The target was the transcriptional coactivator p15 (PC4) C-terminal domain-containing protein from unclassified Elusimicrobiota.

Target sequence, possibly one domain of the protein: MRKRIGDPLTIFMNATPVAKIAKTRLEEIRVSVLRNNKVDVRTYFHYPQEPEPKPTKKGLMLSFKYIPQILAAFGKLLKDEKYEFNLLLNETEKEQLKTYTGDYKGARLVHIRSFYRKEGVFQPGKGIAFPRGLLVPVIDALKRAEELKD

Starting nanobody, numbered sequentially along the chain: QVQLVESVGGLVQPGDSLRLSCAASGPNFRYYLVAWFRQVPGKEREFVSHILGKSMTKYADSVEGRFTISRDSAKRTVYLQMNTLAPEDTAAYYCAAAIPGSSLSRRAEEYDSWGQGTLVTVSS

Modelled complex:
């Protein structure tokens, strides 16, 4: 983080969410349109004795230009639970942005994740994962975000 | 802390059209889910329509096809175009706003800011 010296999660404390999606008893996914005209998709955690959940590092900030491709893939998975995808949304020499399906301990997960190049090999970086069962509210949230694009 | 002000309603004949407006002031208006509710005395407020953003809309079954909700971001105003009005549309109409949750609520108790209401009377 060459240009950031403060806590990177602080920027999200004042974000206005367009959706709050329960993930577990203590976690929720928030989708927010930020003032820099980006879409933030992030897990928030509910701590005991705190009135509001706090942002976590499990999340990423997306350009709106990727939302249509993400929605198309999510829509296909919603219609066919056996559909699998691994889409490269963007690539530079140092980074990739992908959305993909994967299985973890018997559950089908949906990912939006950046990857970074280290010693010639792309390694997983910032991102979010959620079970297929949350596709409807996540799709709805991304559509809400598109309604709020500048 | 969004503040909402409805336009003046009116007395109209069956089959007429009327447009209500809801002017908003305060920060962050663009992020608000804005709804119209209506209420007949002695009954609970009934969902009419809501809008998020430019075009994400929902309508109560009783008004779908006759009413259109729209938003003018430059004027910070939400409109309800009411066509083919009938006596059963007679009510006080309220504009309401909320930051959305997991779903786009149609329940009055989930809206945080409310206008004062405006009366629409369709003669019988």

All structures and binding outcomes here were computed, and none was measured.

For trial 1, consider S55D with L104I, which were predicted to worsen binding. The variant had no reliable pose. In the starting design, the first baseline, S55 in CDR2 hydrogen-bonded to target E147 through both side chain and backbone, and L104 in CDR3 lay against target R144. Aspartate beside a glutamate may have been repelled, though the isoleucine could also have been responsible.

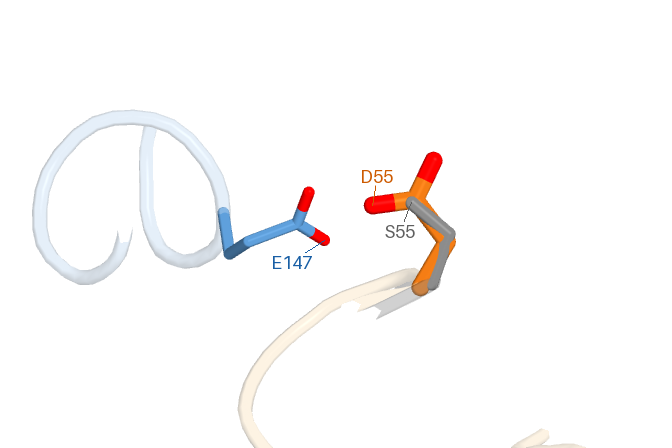
S55D near target E147, overlaid on the baseline pose, with the old side chain gray, the new one orange and target residues blue. Only one of the repeated predictions is pictured each time, with dashes for its possible hydrogen bonds; the discussion ignores those that don't recur across predictions.

In trial 2, Y31M with P100H was a predicted setback for binding. Y31 in CDR1 had rested on target T16 and V33 and hydrogen-bonded to the V33 backbone, while P100 in CDR3 sat on target V18. The pair gave up an aromatic ring and a rigid loop residue together, and no convincing complex emerged to show which mattered.

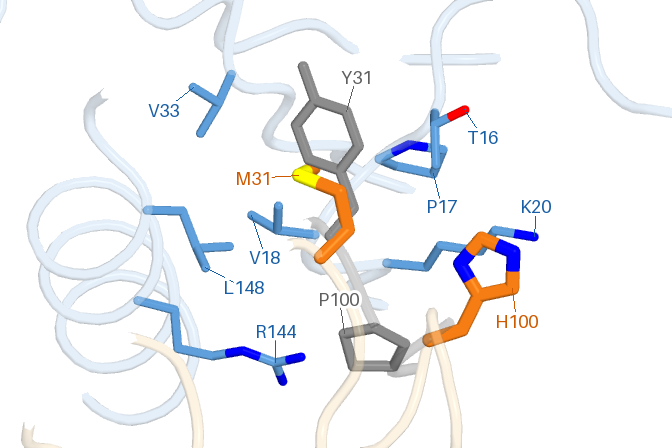
Y31M and P100H with target T16, V18 and V33 among the residues shown.

Predicted affinity after L52G, in trial 3, was reduced. This CDR2 leucine had leaned on target R144, whose long side chain offers a nonpolar stem. Glycine left nothing to cover it and may have loosened the loop. The binder could no longer be placed with confidence.

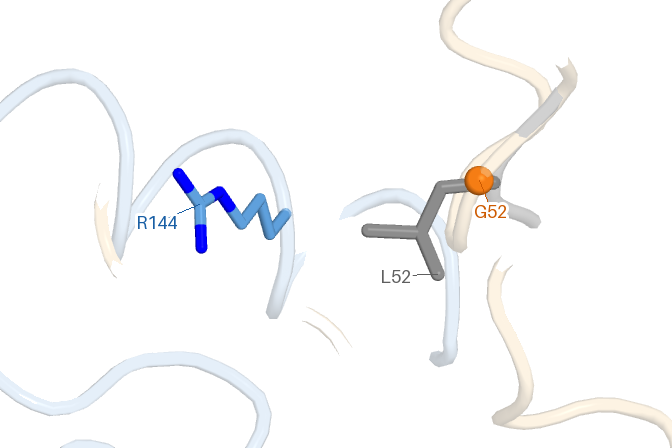
L52G beside target R144, superimposed on the baseline pose.

The short version for trial 4, Y31A with G101V, was that binding was expected to be worse. Alanine removed the ring and hydroxyl that had reached target T16 and V33. Valine added bulk in CDR3, where the glycine backbone had hydrogen-bonded to target R144. The pose was uncertain, and the two effects could not be separated.

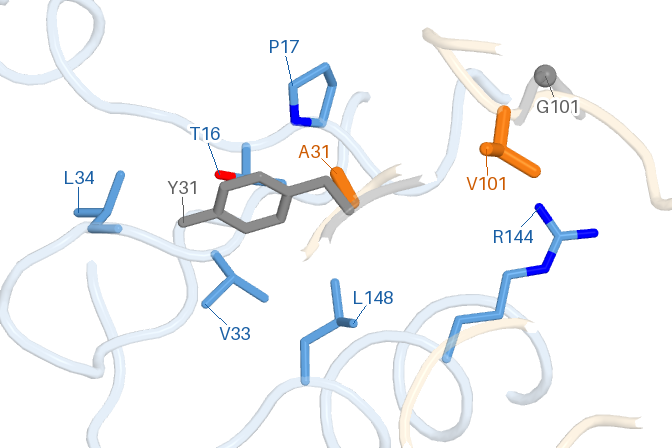
Y31A and G101V with target residues including T16, V33 and R144.

In trial 5, L52V with L104F was a predicted loss for binding. Both leucines had contacted target R144, and one became shorter while the other became bulkier. That may have spoiled the fit around the arginine, but there was no trustworthy pose to confirm it.

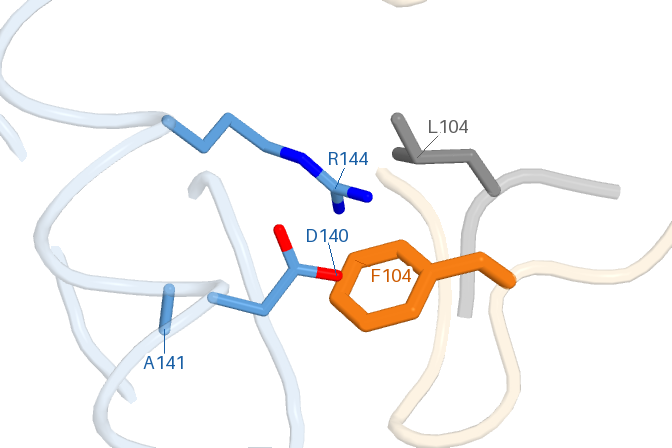
L104F near target D140, A141 and R144.

Following G53S in trial 6, the target was expected to be bound less well than by the baseline. This CDR2 glycine had only grazed target E147 and L148, and the variant found no dependable pose. Such slight contacts did not explain the result, though the loop may have needed glycine's small size or backbone freedom.

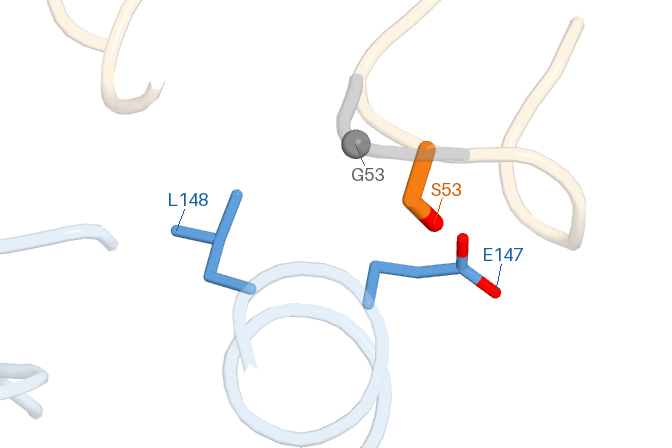
G53S near target E147 and L148, laid over the baseline pose.

For trial 7, consider L52F, which was predicted to improve binding greatly. Where leucine had packed only against target R144, phenylalanine also reached V18, E147 and L148. The ring apparently filled a patch between the target's strand and helix, lined by hydrophobic residues and the stems of charged ones. Binder Y31 lost its packing on target V33, as did binder I99 on target T16, but L52F was carried into the new baseline.

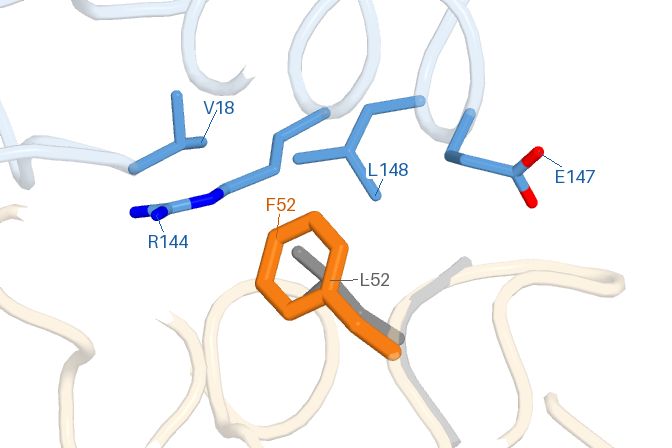
L52F among target V18, R144, E147 and L148.

In trial 8, S102Y with S103G in CDR3 was a modelled improvement in binding. Tyrosine kept the serine's packing on target I21 and backbone hydrogen bond to target R144, and added packing on target K20 and a hydrogen bond to target E28. The backbone pairing with K20 passed from binder position 102 to G101, while position 103 still just brushed R144. Binder I99 regained target T16, though binder N28, I99 and P100 each shed other contacts. Tyrosine's reach may have helped, as may glycine's flexibility, and both joined the baseline.

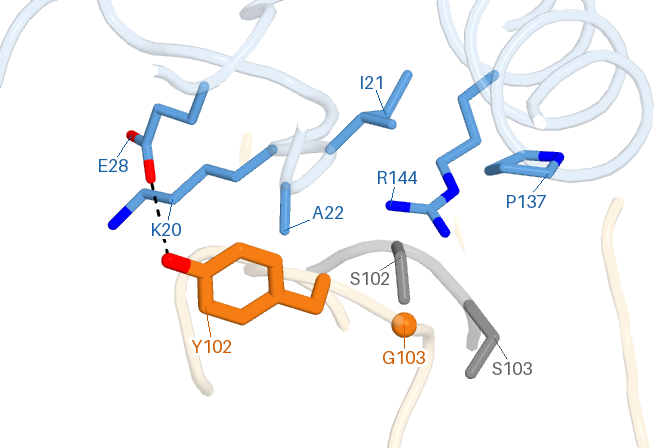
S102Y and S103G with target residues including K20, I21, E28 and R144.

Computed affinity after R30L, in trial 9, was lower. The CDR1 arginine had formed a salt bridge with target D150 and a hydrogen bond to the backbone of target L148. Leucine could make neither and scarcely reached L148, so this spot seemed to call for a long, positively charged donor. Binder Y102 also lost its backbone bond to target R144.

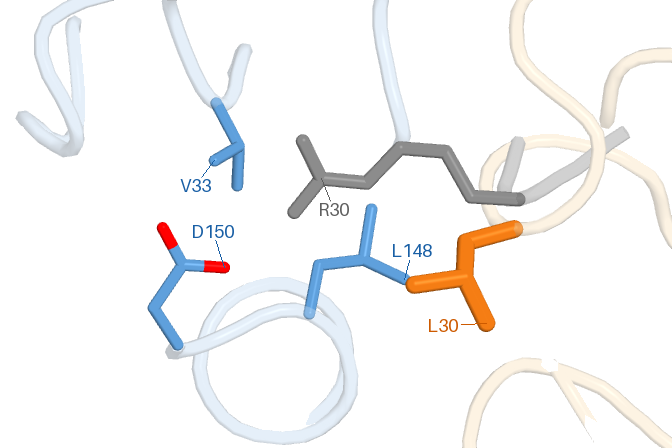
R30L near target V33, L148 and D150.

The short version for trial 10, Y31Q with L104M, was much worse predicted binding. Y31 had been packing on target T16 and L148 and bonding to the V33 backbone, and glutamine retained only T16. Methionine lay on target R144 as leucine had. Binder G103 gained a backbone bond to R144, but CDR3 lost contacts with target T16 and K20. The missing ring was a plausible cause, though it was not tested alone.

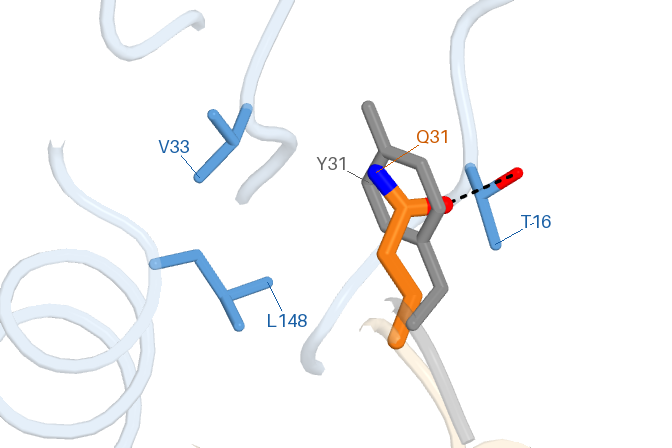
Y31Q near target T16, V33 and L148.

In trial 11, G101A was a modelled loss for binding. Alanine kept the backbone pairing with target K20 and added packing there, but lost the bond to target R144. Next door, binder Y102 lost target I21, E28 and R144. The methyl group seemed to disturb the loop while adding too little contact to compensate.

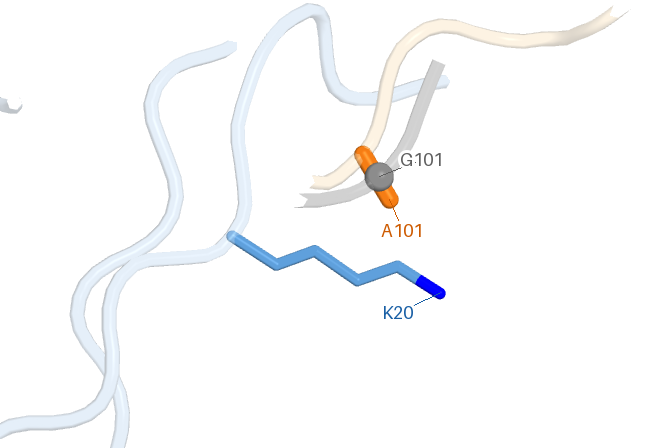
G101A beside target K20.

Following A98Y with G101V in trial 12, the target was predicted to be bound better than by the baseline. Position 98 in CDR3 made no steady target contact before or after. Valine gave up glycine's bond to target R144 but kept the K20 backbone pairing and packed along target P17, V18, A19 and K20. That broader coverage may have repaid what alanine could not, even as binder F52, I99 and Y102 lost target V18, T16 and I21, respectively. An indirect contribution from Y98 remained possible, and both substitutions were kept. G101V had also appeared in trial 4, but with Y31A and on a different baseline, so that result said little about valine alone.

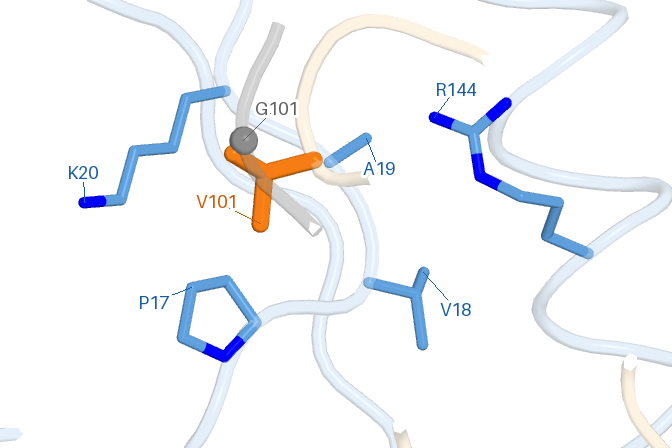
G101V with target P17, V18, A19, K20 and R144.

For trial 13, consider Y102N with G103L, which were expected to weaken binding. Asparagine traded tyrosine's packing on target K20 for packing on A19 and hydrogen bonds with V18, K20 and R144. Leucine made no lasting contact. Binder R30 and Y31 picked up target N37 and V33, but binder V101 lost target P17, V18 and the K20 backbone pairing. The new bonds apparently did not make up for that disruption.

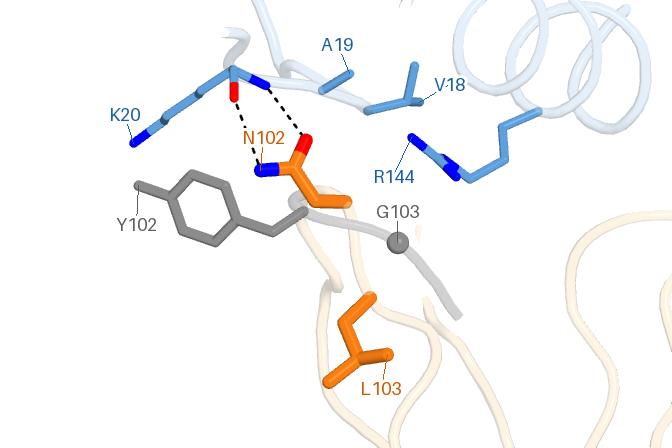
Y102N and G103L near target V18, A19, K20 and R144.

In trial 14, F52A was predicted to be a severe setback for binding. It removed the ring that covered target R144, E147 and L148, and no credible pose remained. Together with L52G and L52F, this suggested that the site depended on a large hydrophobic side chain.

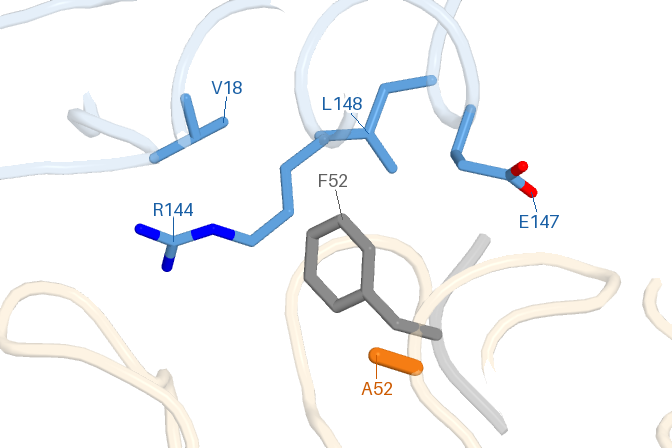
F52A with target V18, R144, E147 and L148.

Predicted affinity after Y31F with V101F, in trial 15, was about unchanged. F31 preserved tyrosine's packing on target T16, V18 and L148 without the hydrogen bond to V33, hinting that the ring mattered more than the hydroxyl. F101 kept target P17 and K20, including the backbone pairing, but lost V18 and A19. Offsetting effects were possible, and the baseline stayed.

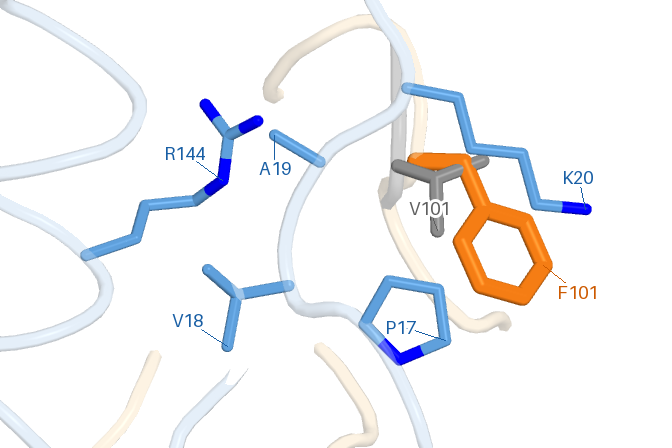
V101F with target P17, V18, A19, K20 and R144.

The short version for trial 16, Y31R with F52Y, was that binding was predicted to be weaker. R31 still reached target T16, L148 and the V33 backbone, but both it and binder V101 lost target V18. Y52 contacted the same target residues as phenylalanine, namely R144, E147 and L148. Poorer coverage of V18 or an awkwardly placed hydroxyl could each have been the cost.

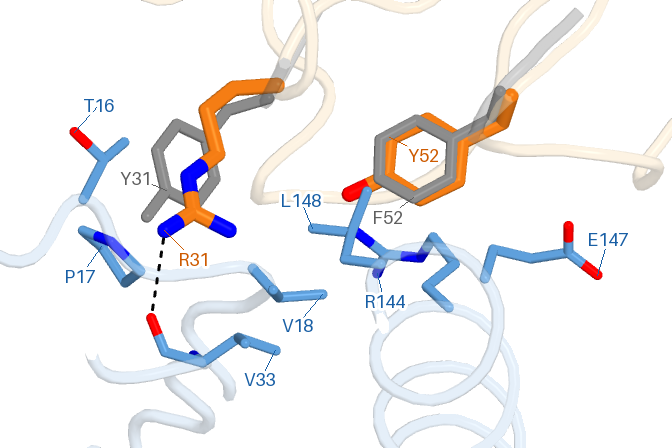
Y31R and F52Y with target residues including T16, V18, R144, E147 and L148.

The best design overall came from trial 12. It carried L52F, A98Y, G101V, S102Y and S103G, had a confidently modelled interface, and was predicted to bind far better than the start.

Final sequence: QVQLVESVGGLVQPGDSLRLSCAASGPNFRYYLVAWFRQVPGKEREFVSHIFGKSMTKYADSVEGRFTISRDSAKRTVYLQMNTLAPEDTAAYYCAAYIPVYGLSRRAEEYDSWGQGTLVTVSS

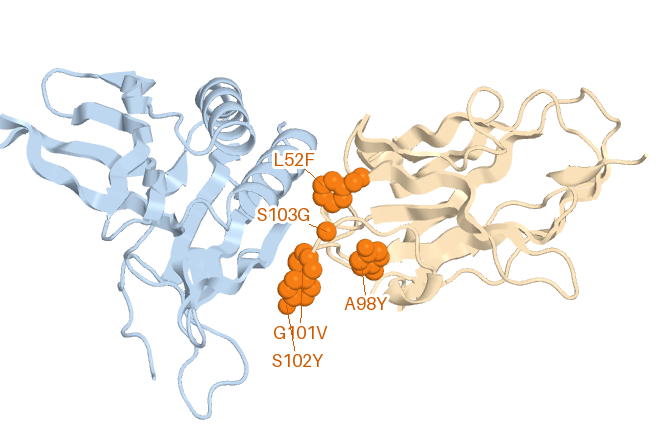
The whole final complex, with the target pale blue, the binder pale orange and side chains that differ from the start as orange spheres.

The predictions favored a binder that covered the target's surface around V18 and the helix bearing R144, E147 and L148. Phenylalanine at binder position 52 had the clearest support. In CDR1, they favored arginine at 30 for target D150 and an aromatic ring at 31 for target T16, V18 and L148, although position 31 was only changed in pairs. Binder K54, S55 and M56 supplied hydrogen bonds to target E147, with M56 also packing along the helix. In CDR3, the favored arrangement had the P100 backbone bonded to target R144, valine or possibly phenylalanine at 101 pairing with the target K20 backbone, and tyrosine at 102 resting on that lysine.

The substitutions to avoid, by these predictions, were small residues at binder position 52, leucine at 30, serine at 53 and alanine at 101. Paired trials argued more tentatively against nonaromatic residues at 31, an acid at 55, changes to L104, and extra hydrogen bonds gained at the expense of packing on the target's strand.